# Designing a minibinder against a cAMP-binding protein

The target is a cAMP-binding protein from Rhodobacterales, or possibly one domain of it.

Target sequence: MLITFSAGDFVYKAQDKPDGAFLIHTGVVEVLSNTGFLLGTLNKGEIFGEIGELLSERRSVSARAKTNCTLMHIEAITLEKKLDECDAALKGILRSLALRLQSADRNYEELWNELQIYKSIKPND

Starting binder sequence: SSGLTKEEIKKIVKSMVKRALSPNGKLKKEAKKSEEFKLIIKDAKKVEKLLNFDDDFSVDSLIKEAN

A model of the two together, with the target as the first chain:
């Protein structure tokens, strides 16, 4: 089922209970940390929102439409069934990827914050 | 059969790798040097090997596209 979002709308916010995943049909989606830090963008054909389903956790990041978007909503029950029927070794690797991406997100924001502190301490002449 | 199809898994892995490769633009080079990125690529390659992805998608080709 295709769902539309206007530029600036949140598809979901960090800490929301996961309600499936989304596939981008048109538009650009921004991925934001809990504090609103831009972690990255996603384009046509890319999936987001799967991490909470893989890890059985609340949304770790926010997703916001950068442009007007059309998204295909993959319902939680459908995704849960597919994951439950998935080969256990494969599911384990996908869960590992999800955990590593969460760690990368935190590291990117931390590095950005460190760079801002560095600039304030060591001004360029 | 039921479960995640090969194509669905390709999309999930592609999206995760691309997101790891396309952080906030000012951090792109530093992100590629991080241990987390290297581990993500290693796990993505495990999925690629397990599912025997064909020539139209590979983890190495995603890395080249992001450069």
């Amino acid at each position: 089922m295709l769902i539309t979002f206007s530029a600036g709308d949140f598809v979901y916010k960090a800490q929301d209970k996961p309600d499936g995943a989304f596939l981008i049909h048109t538009g650009v989606v921004e991925v934001l940390s809990n504090t609103g830090f831009l972690l990255g963008t996603l384009n046509k054909g890319e999936i987001f929102g799967e991490i909470g389903e893989l890890l059985s956790e609340r949304r770790s990041v926010s997703a916001r439409a950068k442009t007007n978007c059309t998204l295909m909503h993959i319902e939680a029950i459908t995704l849960e069934k597919k994951l439950d029927e998935c080969d256990a070794a494969l599911k384990g690797i996908l869960r590992s990827l999800a955990l590593r991406l969460q760690s990368a997100d935190r590291n990117y924001e931390e590095l950005w914050n460190e760079l801002q502190i560095y600039k304030s301490i060591k001004p360029n002449d | 059969s039921s479960g995640l199809t090969k194509e669905e898994i390709k999309k999930i892995v592609k999206s995760m790798v691309k997101r790891a490769l396309s952080p906030n633009g000012k951090l792109k080079k530093e992100a590629k040097k991080s241990e987390e990125f290297k581990l993500i690529i290693k796990d993505a390659k495990k999925v690629e090997k397990l599912l025997n992805f064909d020539d139209d998608f590979s983890v190495d080709s995603l890395i080249k596209e992001a450069n």

Every structure and every effect on binding described here is a computational prediction, not a measurement.

## Variant 1

Q: The binder's A20 backbone hydrogen-bonds to target Y108, while its L39, D43 and L50 meet target R100, S96/L97 and L90, respectively. Is A20N + L39K + D43E + L50M an upgrade or a downgrade?

A: A large predicted downgrade, so the starting design remains the incumbent. The variant cannot be placed reliably on the target, leaving no contacts to explain why.

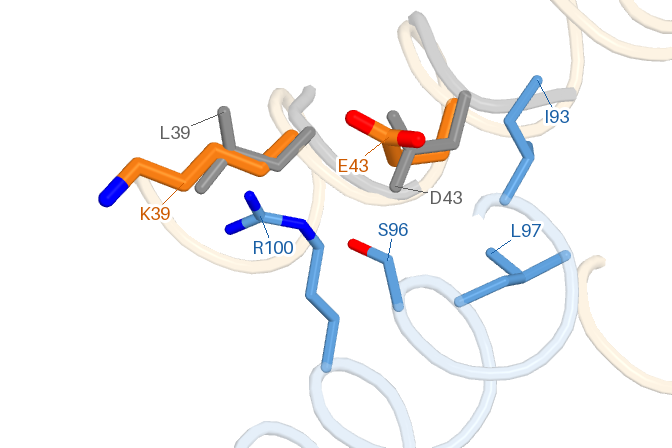
D43E and L39K near target S96, L97 and R100, with old side chains gray, new ones orange and target residues blue. Only one of the repeated predictions is pictured each time, with dashes for its possible hydrogen bonds; only those that persist from model to model count as bonds in the text.

## Variant 2

Q: Binder loop residues S22 and S34 graze target L39 and Y108. How would you characterise the outcome of S22L + S34V?

A: Impaired binding is predicted. L22 finds no lasting partner and V34 only brushes target N107, so the added hydrophobic surface probably goes unburied.

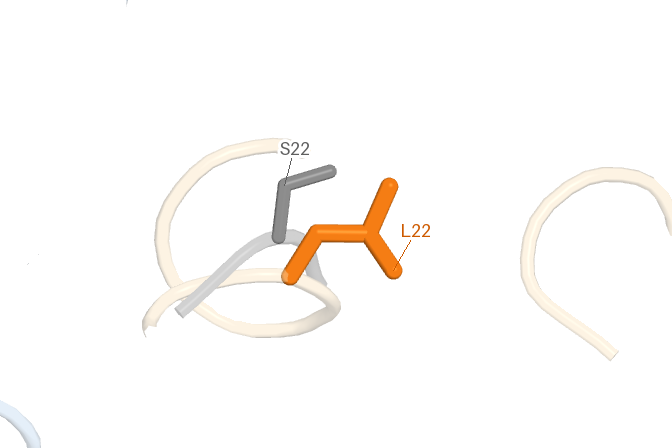
S22L, with no target residue close enough to draw.

## Variant 3

Q: Binder L27 rests against target Y108, L111 and W112, and binder I40 against target L97 and R100. Does L27V + I40Q help or harm?

A: It harms predicted binding greatly, and no dependable binding mode emerges. Shortening one hydrophobic side chain and making another polar may weaken both patches.

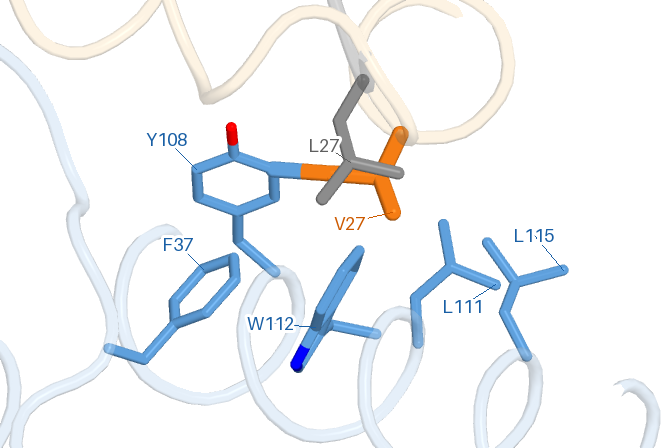
L27V beside target Y108, L111 and W112.

## Variant 4

Q: Binder E8 forms a salt bridge with target K82, E36 meets target S103, A104 and N107, and I40 meets target L97 and R100. With E8W + E36D + I40P, is binding predicted to drop?

A: Yes, sharply, and the binder's placement becomes uncertain. Tryptophan cannot keep the salt bridge, and proline probably disrupts the binder's third helix.

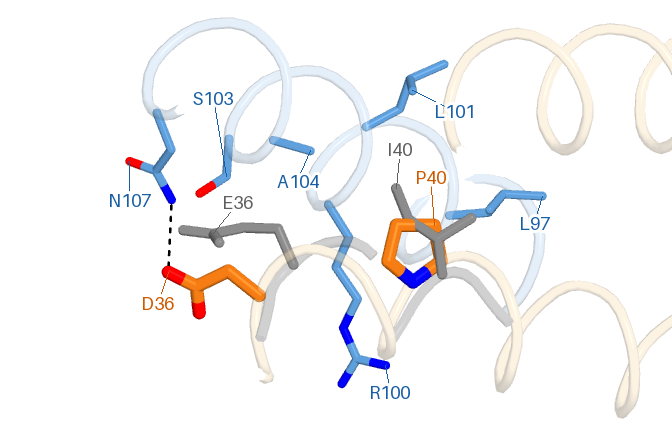
E36D and I40P near target L97, R100, S103 and N107.

## Variant 5

Q: Binder L50 and L51 both lean on target L90. True or false: L50V + L51D would impair recognition.

A: True, as modelled. Neither replacement keeps a stable contact. Valine may be too short, and charged aspartate is a poor partner for leucine.

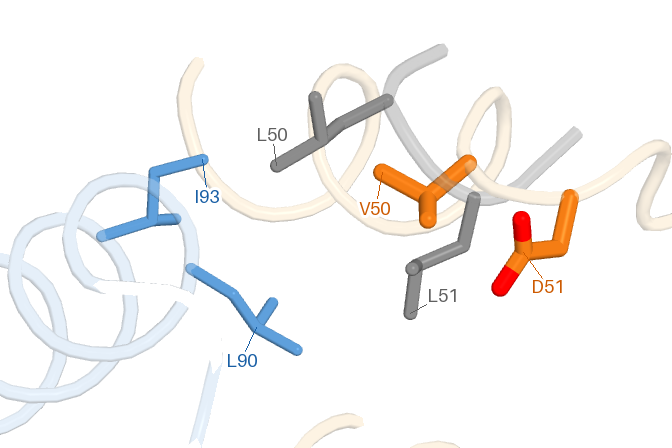
L50V and L51D near target L90 and I93.

## Variant 6

Q: Binder L4 and E8 contact target K82, with L4 also reaching target L83. E36 hydrogen-bonds to target N107, and binder L39 lies against target R100. Is L4I + E8T + E36R + L39F an upgrade or a downgrade?

A: A steep predicted downgrade, with no trustworthy arrangement of the complex. Losing E8's salt bridge and introducing a positive charge near target R100 are plausible causes.

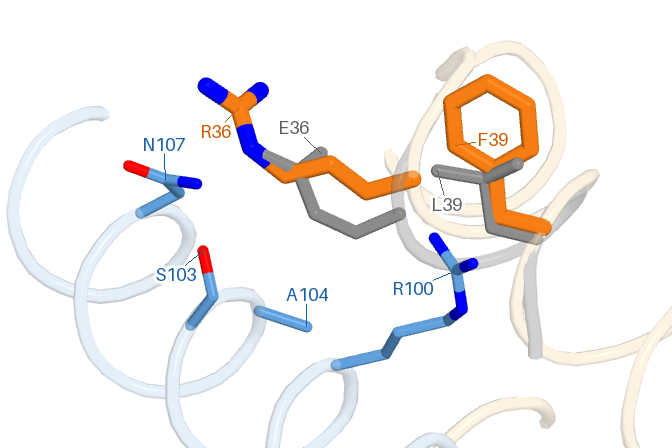
E36R and L39F near target R100, S103 and N107.

## Variant 7

Q: Binder K18 pairs with target E46, D43 hydrogen-bonds to target S96, A44 grazes target L97, and V47 touches target L90 and I93. What is the binding outcome of K18R + D43E + A44I + V47I?

A: Predicted binding is impaired. R18 keeps the salt bridge, E43 trades the hydrogen bond for a salt bridge to target R100, and both new isoleucines find hydrophobic partners. These contacts do not readily explain the decline.

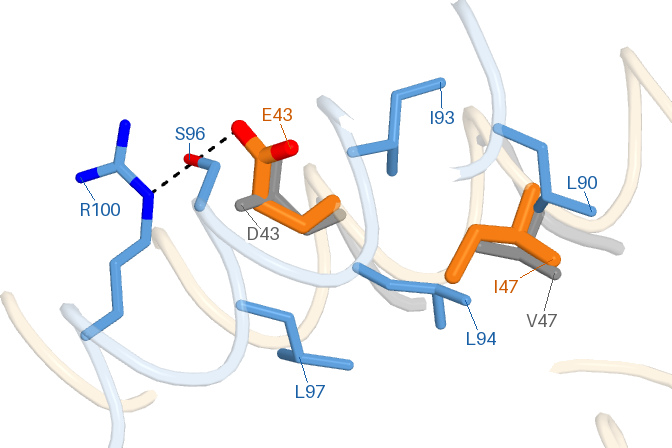
D43E and V47I near target L90, I93, L97 and R100.

## Variant 8

Q: Binder G3's backbone hydrogen-bonds to target E85, E8 pairs with target K82, P23 skims target L39 and G40, and L51 touches target L90. Does G3N + E8D + P23L + L51M help or harm?

A: It does great harm in the prediction. D8 and M51 keep their partners, but L23 moves against target A104, D105 and Y108, and the backbone hydrogen bonds from binder positions 3 and 20 disappear. Removing proline may rearrange the loop.

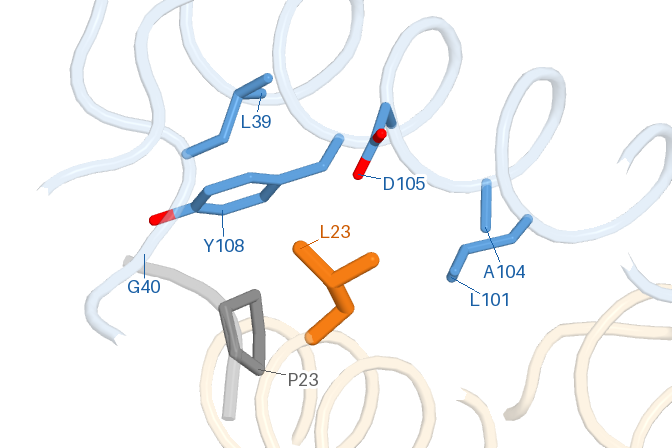
P23L near target L39, G40, A104, D105 and Y108.

## Variant 9

Q: Binder G3, E36 and D43 hydrogen-bond to target E85, N107 and S96, and K26 lies on target W112. Given G3A + K26Y + E36D + D43E, is binding predicted to drop?

A: No, it is predicted to stay about level. Y26 meets target L115, and D36 hydrogen-bonds to target S103, N107 and the A104 backbone, perhaps offsetting hydrogen bonds lost at binder positions 3 and 43. The incumbent stays.

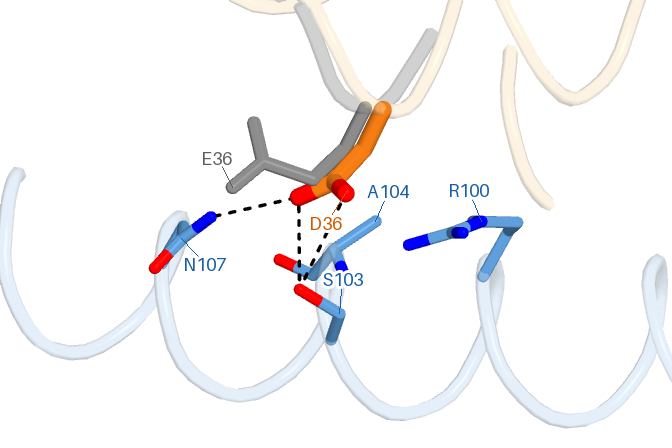
E36D beside target S103, A104 and N107.

## Variant 10

Q: Binder S2 and S22 lightly touch target E85 and L39, while K26 rests on target W112. Is it true that S2K + S22P + K26E would impair recognition?

A: No, recognition is predicted to improve, and this variant becomes the incumbent. P22 settles against target Y108, E26 forms a salt bridge with target K119, and K2 remains peripheral. A stiffer loop and the new charge pair may both contribute.

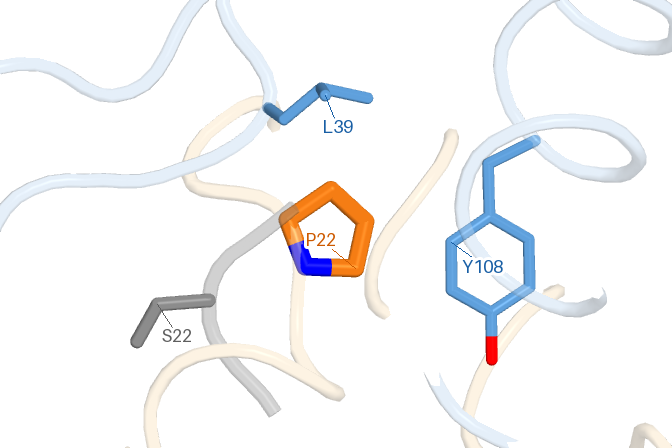
S22P near target L39 and Y108, with the old binder laid onto the new pose.

## Variant 11

Q: Binder K11 touches target L23 and I47, E26 pairs with target K119, and the binder's F37 and L39 respectively graze target Y108 and rest on target R100. Is K11A + E26Y + F37R + L39K an upgrade or a downgrade?

A: A large computed downgrade. Although R37 reaches target A104, A11 loses target L23, Y26 loses the salt bridge, and K39 sits near the like-charged target R100. Poorer charge matching is a likely factor.

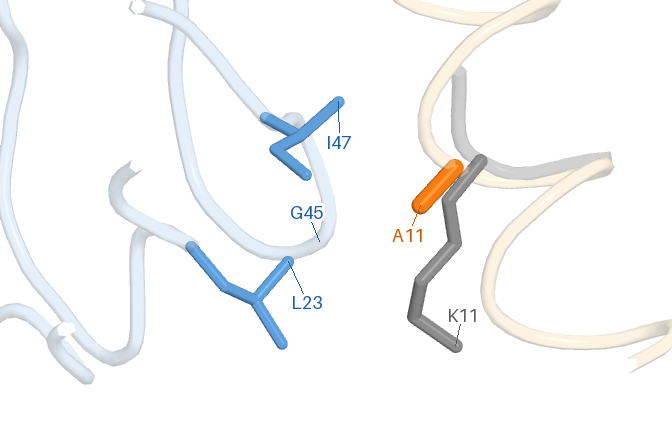
K11A near target L23, G45 and I47.

## Variant 12

Q: Binder M16 sits among target E50, L97, A98 and L101. Binder A31 and, faintly, S34 touch target Y108, while L51 meets target L90. How would you characterise M16F + A31V + S34H + L51M?

A: Improved binding is predicted, and all four mutations carry forward. F16 additionally reaches target I51 and L54, whereas binder V31 and H34 only skim target L111 and M51 keeps its partner. Better pocket filling by the ring is plausible, though not tested alone.

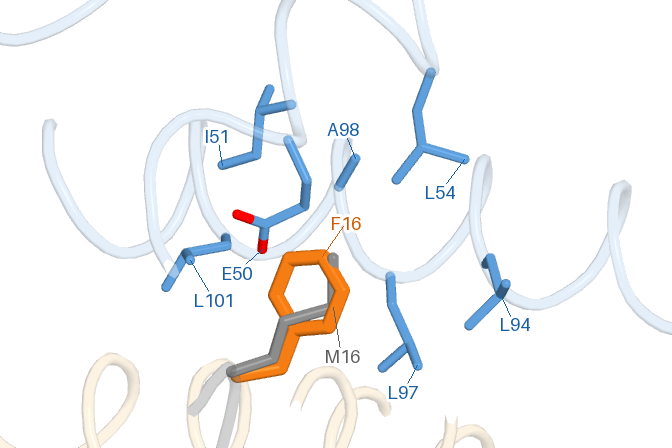
M16F among target I51, L54, L97 and L101.

## Variant 13

Q: Binder K14 touches target E46, and E36 now pairs with target R100 and touches target A104. Does K14R + E36Y help or harm?

A: Neither, really, by the prediction, so the incumbent stays. R14 keeps its partner. Y36 gives up the salt bridge but hydrogen-bonds to target N107 and reaches target Y108, apparently an even trade.

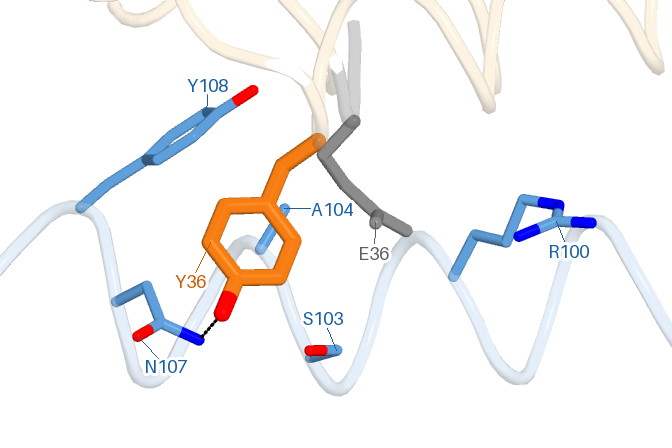
E36Y near target R100, A104, N107 and Y108.

## Variant 14

Q: Binder F16 occupies the pocket by target I51 and L54, while D43 hydrogen-bonds to target S96 and now pairs with target R100. With F16M + D43E, is binding predicted to drop?

A: Yes, it is predicted to fall. M16 no longer reaches target I51 or L54, and E43 loses both polar links. Either could matter, although D43E also appears in the level variant 9.

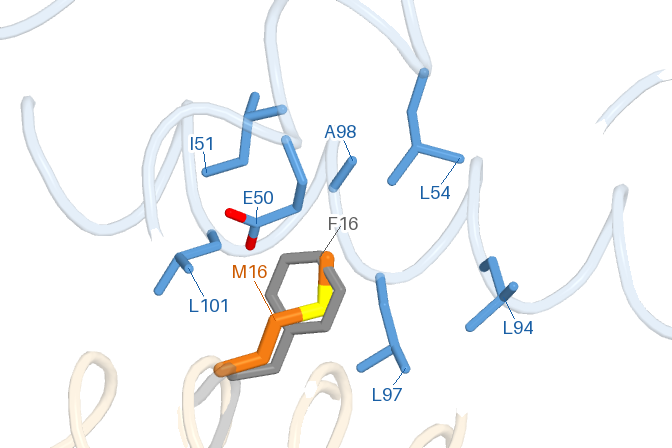
F16M among target I51, L54, L97 and L101.

## Variant 15

Q: Binder K2 grazes target E85, L27 nestles among target Y108, L111, W112 and L115, and D43 links target S96 and R100. True or false: K2R + L27F + D43N would impair recognition.

A: True, in the prediction. R2 stays peripheral and F27 adds target F37, but the new asparagine loses both polar links, and binder P22 and P23 leave target Y108. The missing charge or a displaced loop may be responsible.

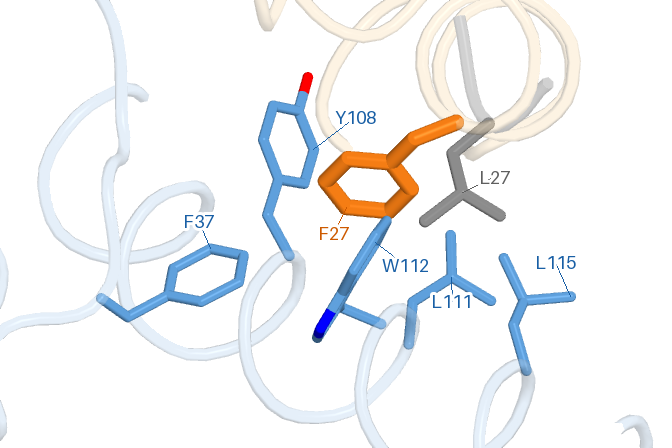
L27F among target F37, Y108, L111, W112 and L115.

## Variant 16

Q: Binder S1 brushes target E85, and L4 lies against target K82 and C86. Is S1D + L4N an upgrade or a downgrade?

A: A large predicted downgrade. D1 has no lasting contact, N4 scarcely reaches target K82, and binder G3 loses its hydrogen bond. Leucine probably anchors this tail, and aspartate may also repel target E85.

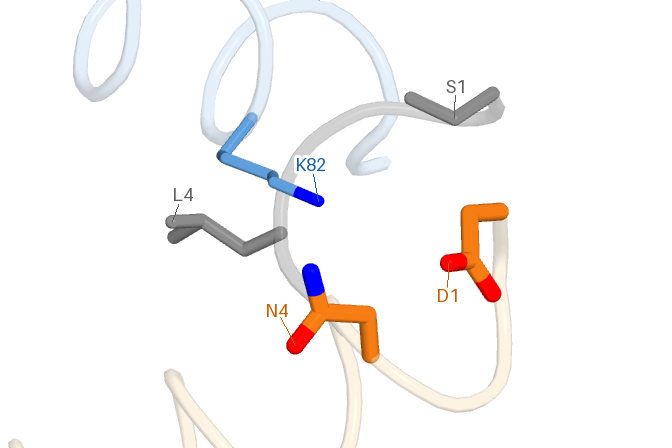
L4N and S1D with target K82, the old binder laid onto the new pose.

## Variant 17

Q: Binder R19 pairs with target D105 and touches target V31, L42 and L101. Binder K11, L27 and E36 contact patches around target I47, W112 and R100. What is the outcome of K11M + R19G + L27I + E36M?

A: Severely impaired binding is predicted. M11 and I27 keep most contacts and M36 loses a salt bridge, while G19 loses nearly everything. Glycine, which also destabilises helices, is the likeliest cause, though it is not isolated.

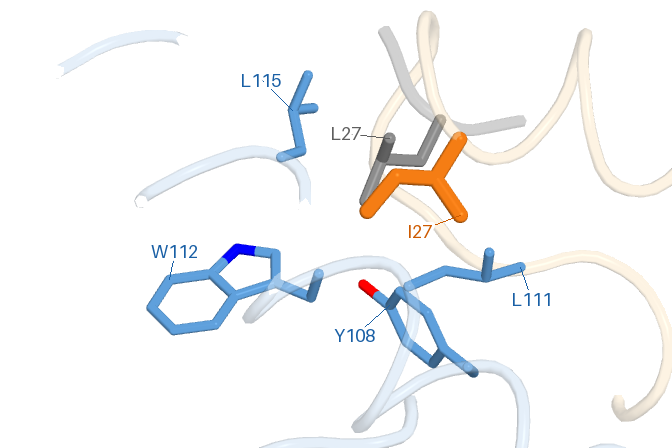
L27I beside target Y108, L111, W112 and L115.

## Variant 18

Q: Binder S1 skims target E85, and E36 forms a salt bridge with target R100. Does S1V + E36L help or harm?

A: It harms modelled binding. V1 finds no steady partner, and L36 touches target R100, S103, A104 and N107 without polar bonds. This patch seems to prefer a side chain that can make them.

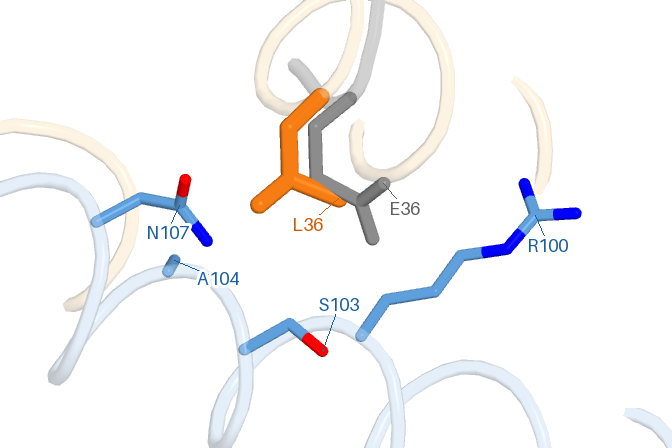
E36L beside target R100, S103, A104 and N107.

## Variant 19

Q: Binder S15 hydrogen-bonds to the backbone of target I47, and E36 pairs with target R100. If S15F + E36Q is introduced, is binding predicted to drop?

A: No, it is predicted to rise, and both mutations are kept. F15 contacts target L42, I47, F48, E50, I51 and L101, while Q36 hydrogen-bonds to target S103, N107 and the A104 backbone. Hydrophobic burial and the new hydrogen bonds probably outweigh the polar links given up.

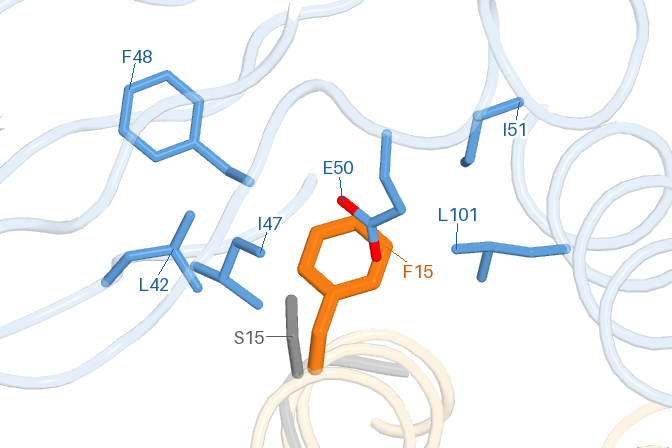
S15F among target L42, I47, F48, I51 and L101.

## The final design

Variant 19 is the best overall, with predicted binding far better than the start. It carries S2K + S15F + M16F + S22P + K26E + A31V + S34H + E36Q + L51M.

Final binder sequence: SKGLTKEEIKKIVKFFVKRALPPNGELKKEVKKHEQFKLIIKDAKKVEKLMNFDDDFSVDSLIKEAN

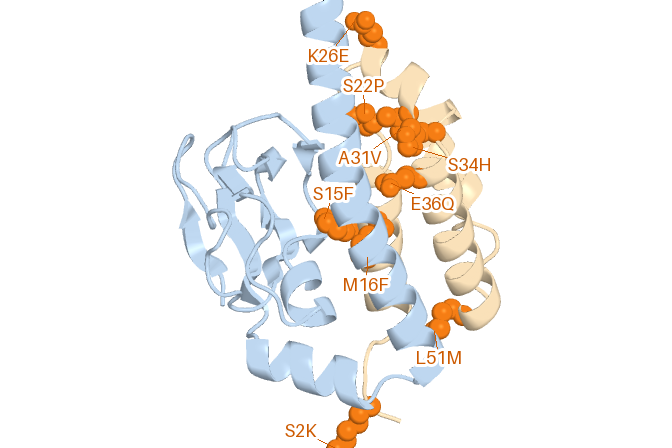
The final complex, with the target pale blue, the binder pale orange and side chains that differ from the start as orange spheres.

## What this target wants from a binder

Because mutations come in groups, preferences at single positions are inferences. The predictions favor aromatic side chains at binder positions 15 and 16, filling the hydrophobic site around target I47, I51, L54 and L101. Beside them, arginine at 19 offers a long chain for packing and a charge for target D105.

They also favor hydrophobic anchors across the binder: leucine at 4 by target K82 and C86, leucine at 27 by target Y108 and W112, isoleucine at 40, and nonpolar residues at 47, 50 and 51 over target L90. Prolines suit binder loop positions 22 and 23.

The favored charges complement the target: acids at binder 8, 26 and 43 for target K82, K119 and R100, and bases at binder 14 and 18 for target E46. Binder position 36 suits a hydrogen-bonding side chain such as glutamine, with aspartate and tyrosine apparently tolerated.

The predictions argue against positive charges near target R100, purely hydrophobic residues at binder 36, shorter or polar replacements for the anchors, and glycine or proline at helical contact positions. Extra contacts alone do not ensure better predicted binding, especially when they cost hydrogen bonds or salt bridges.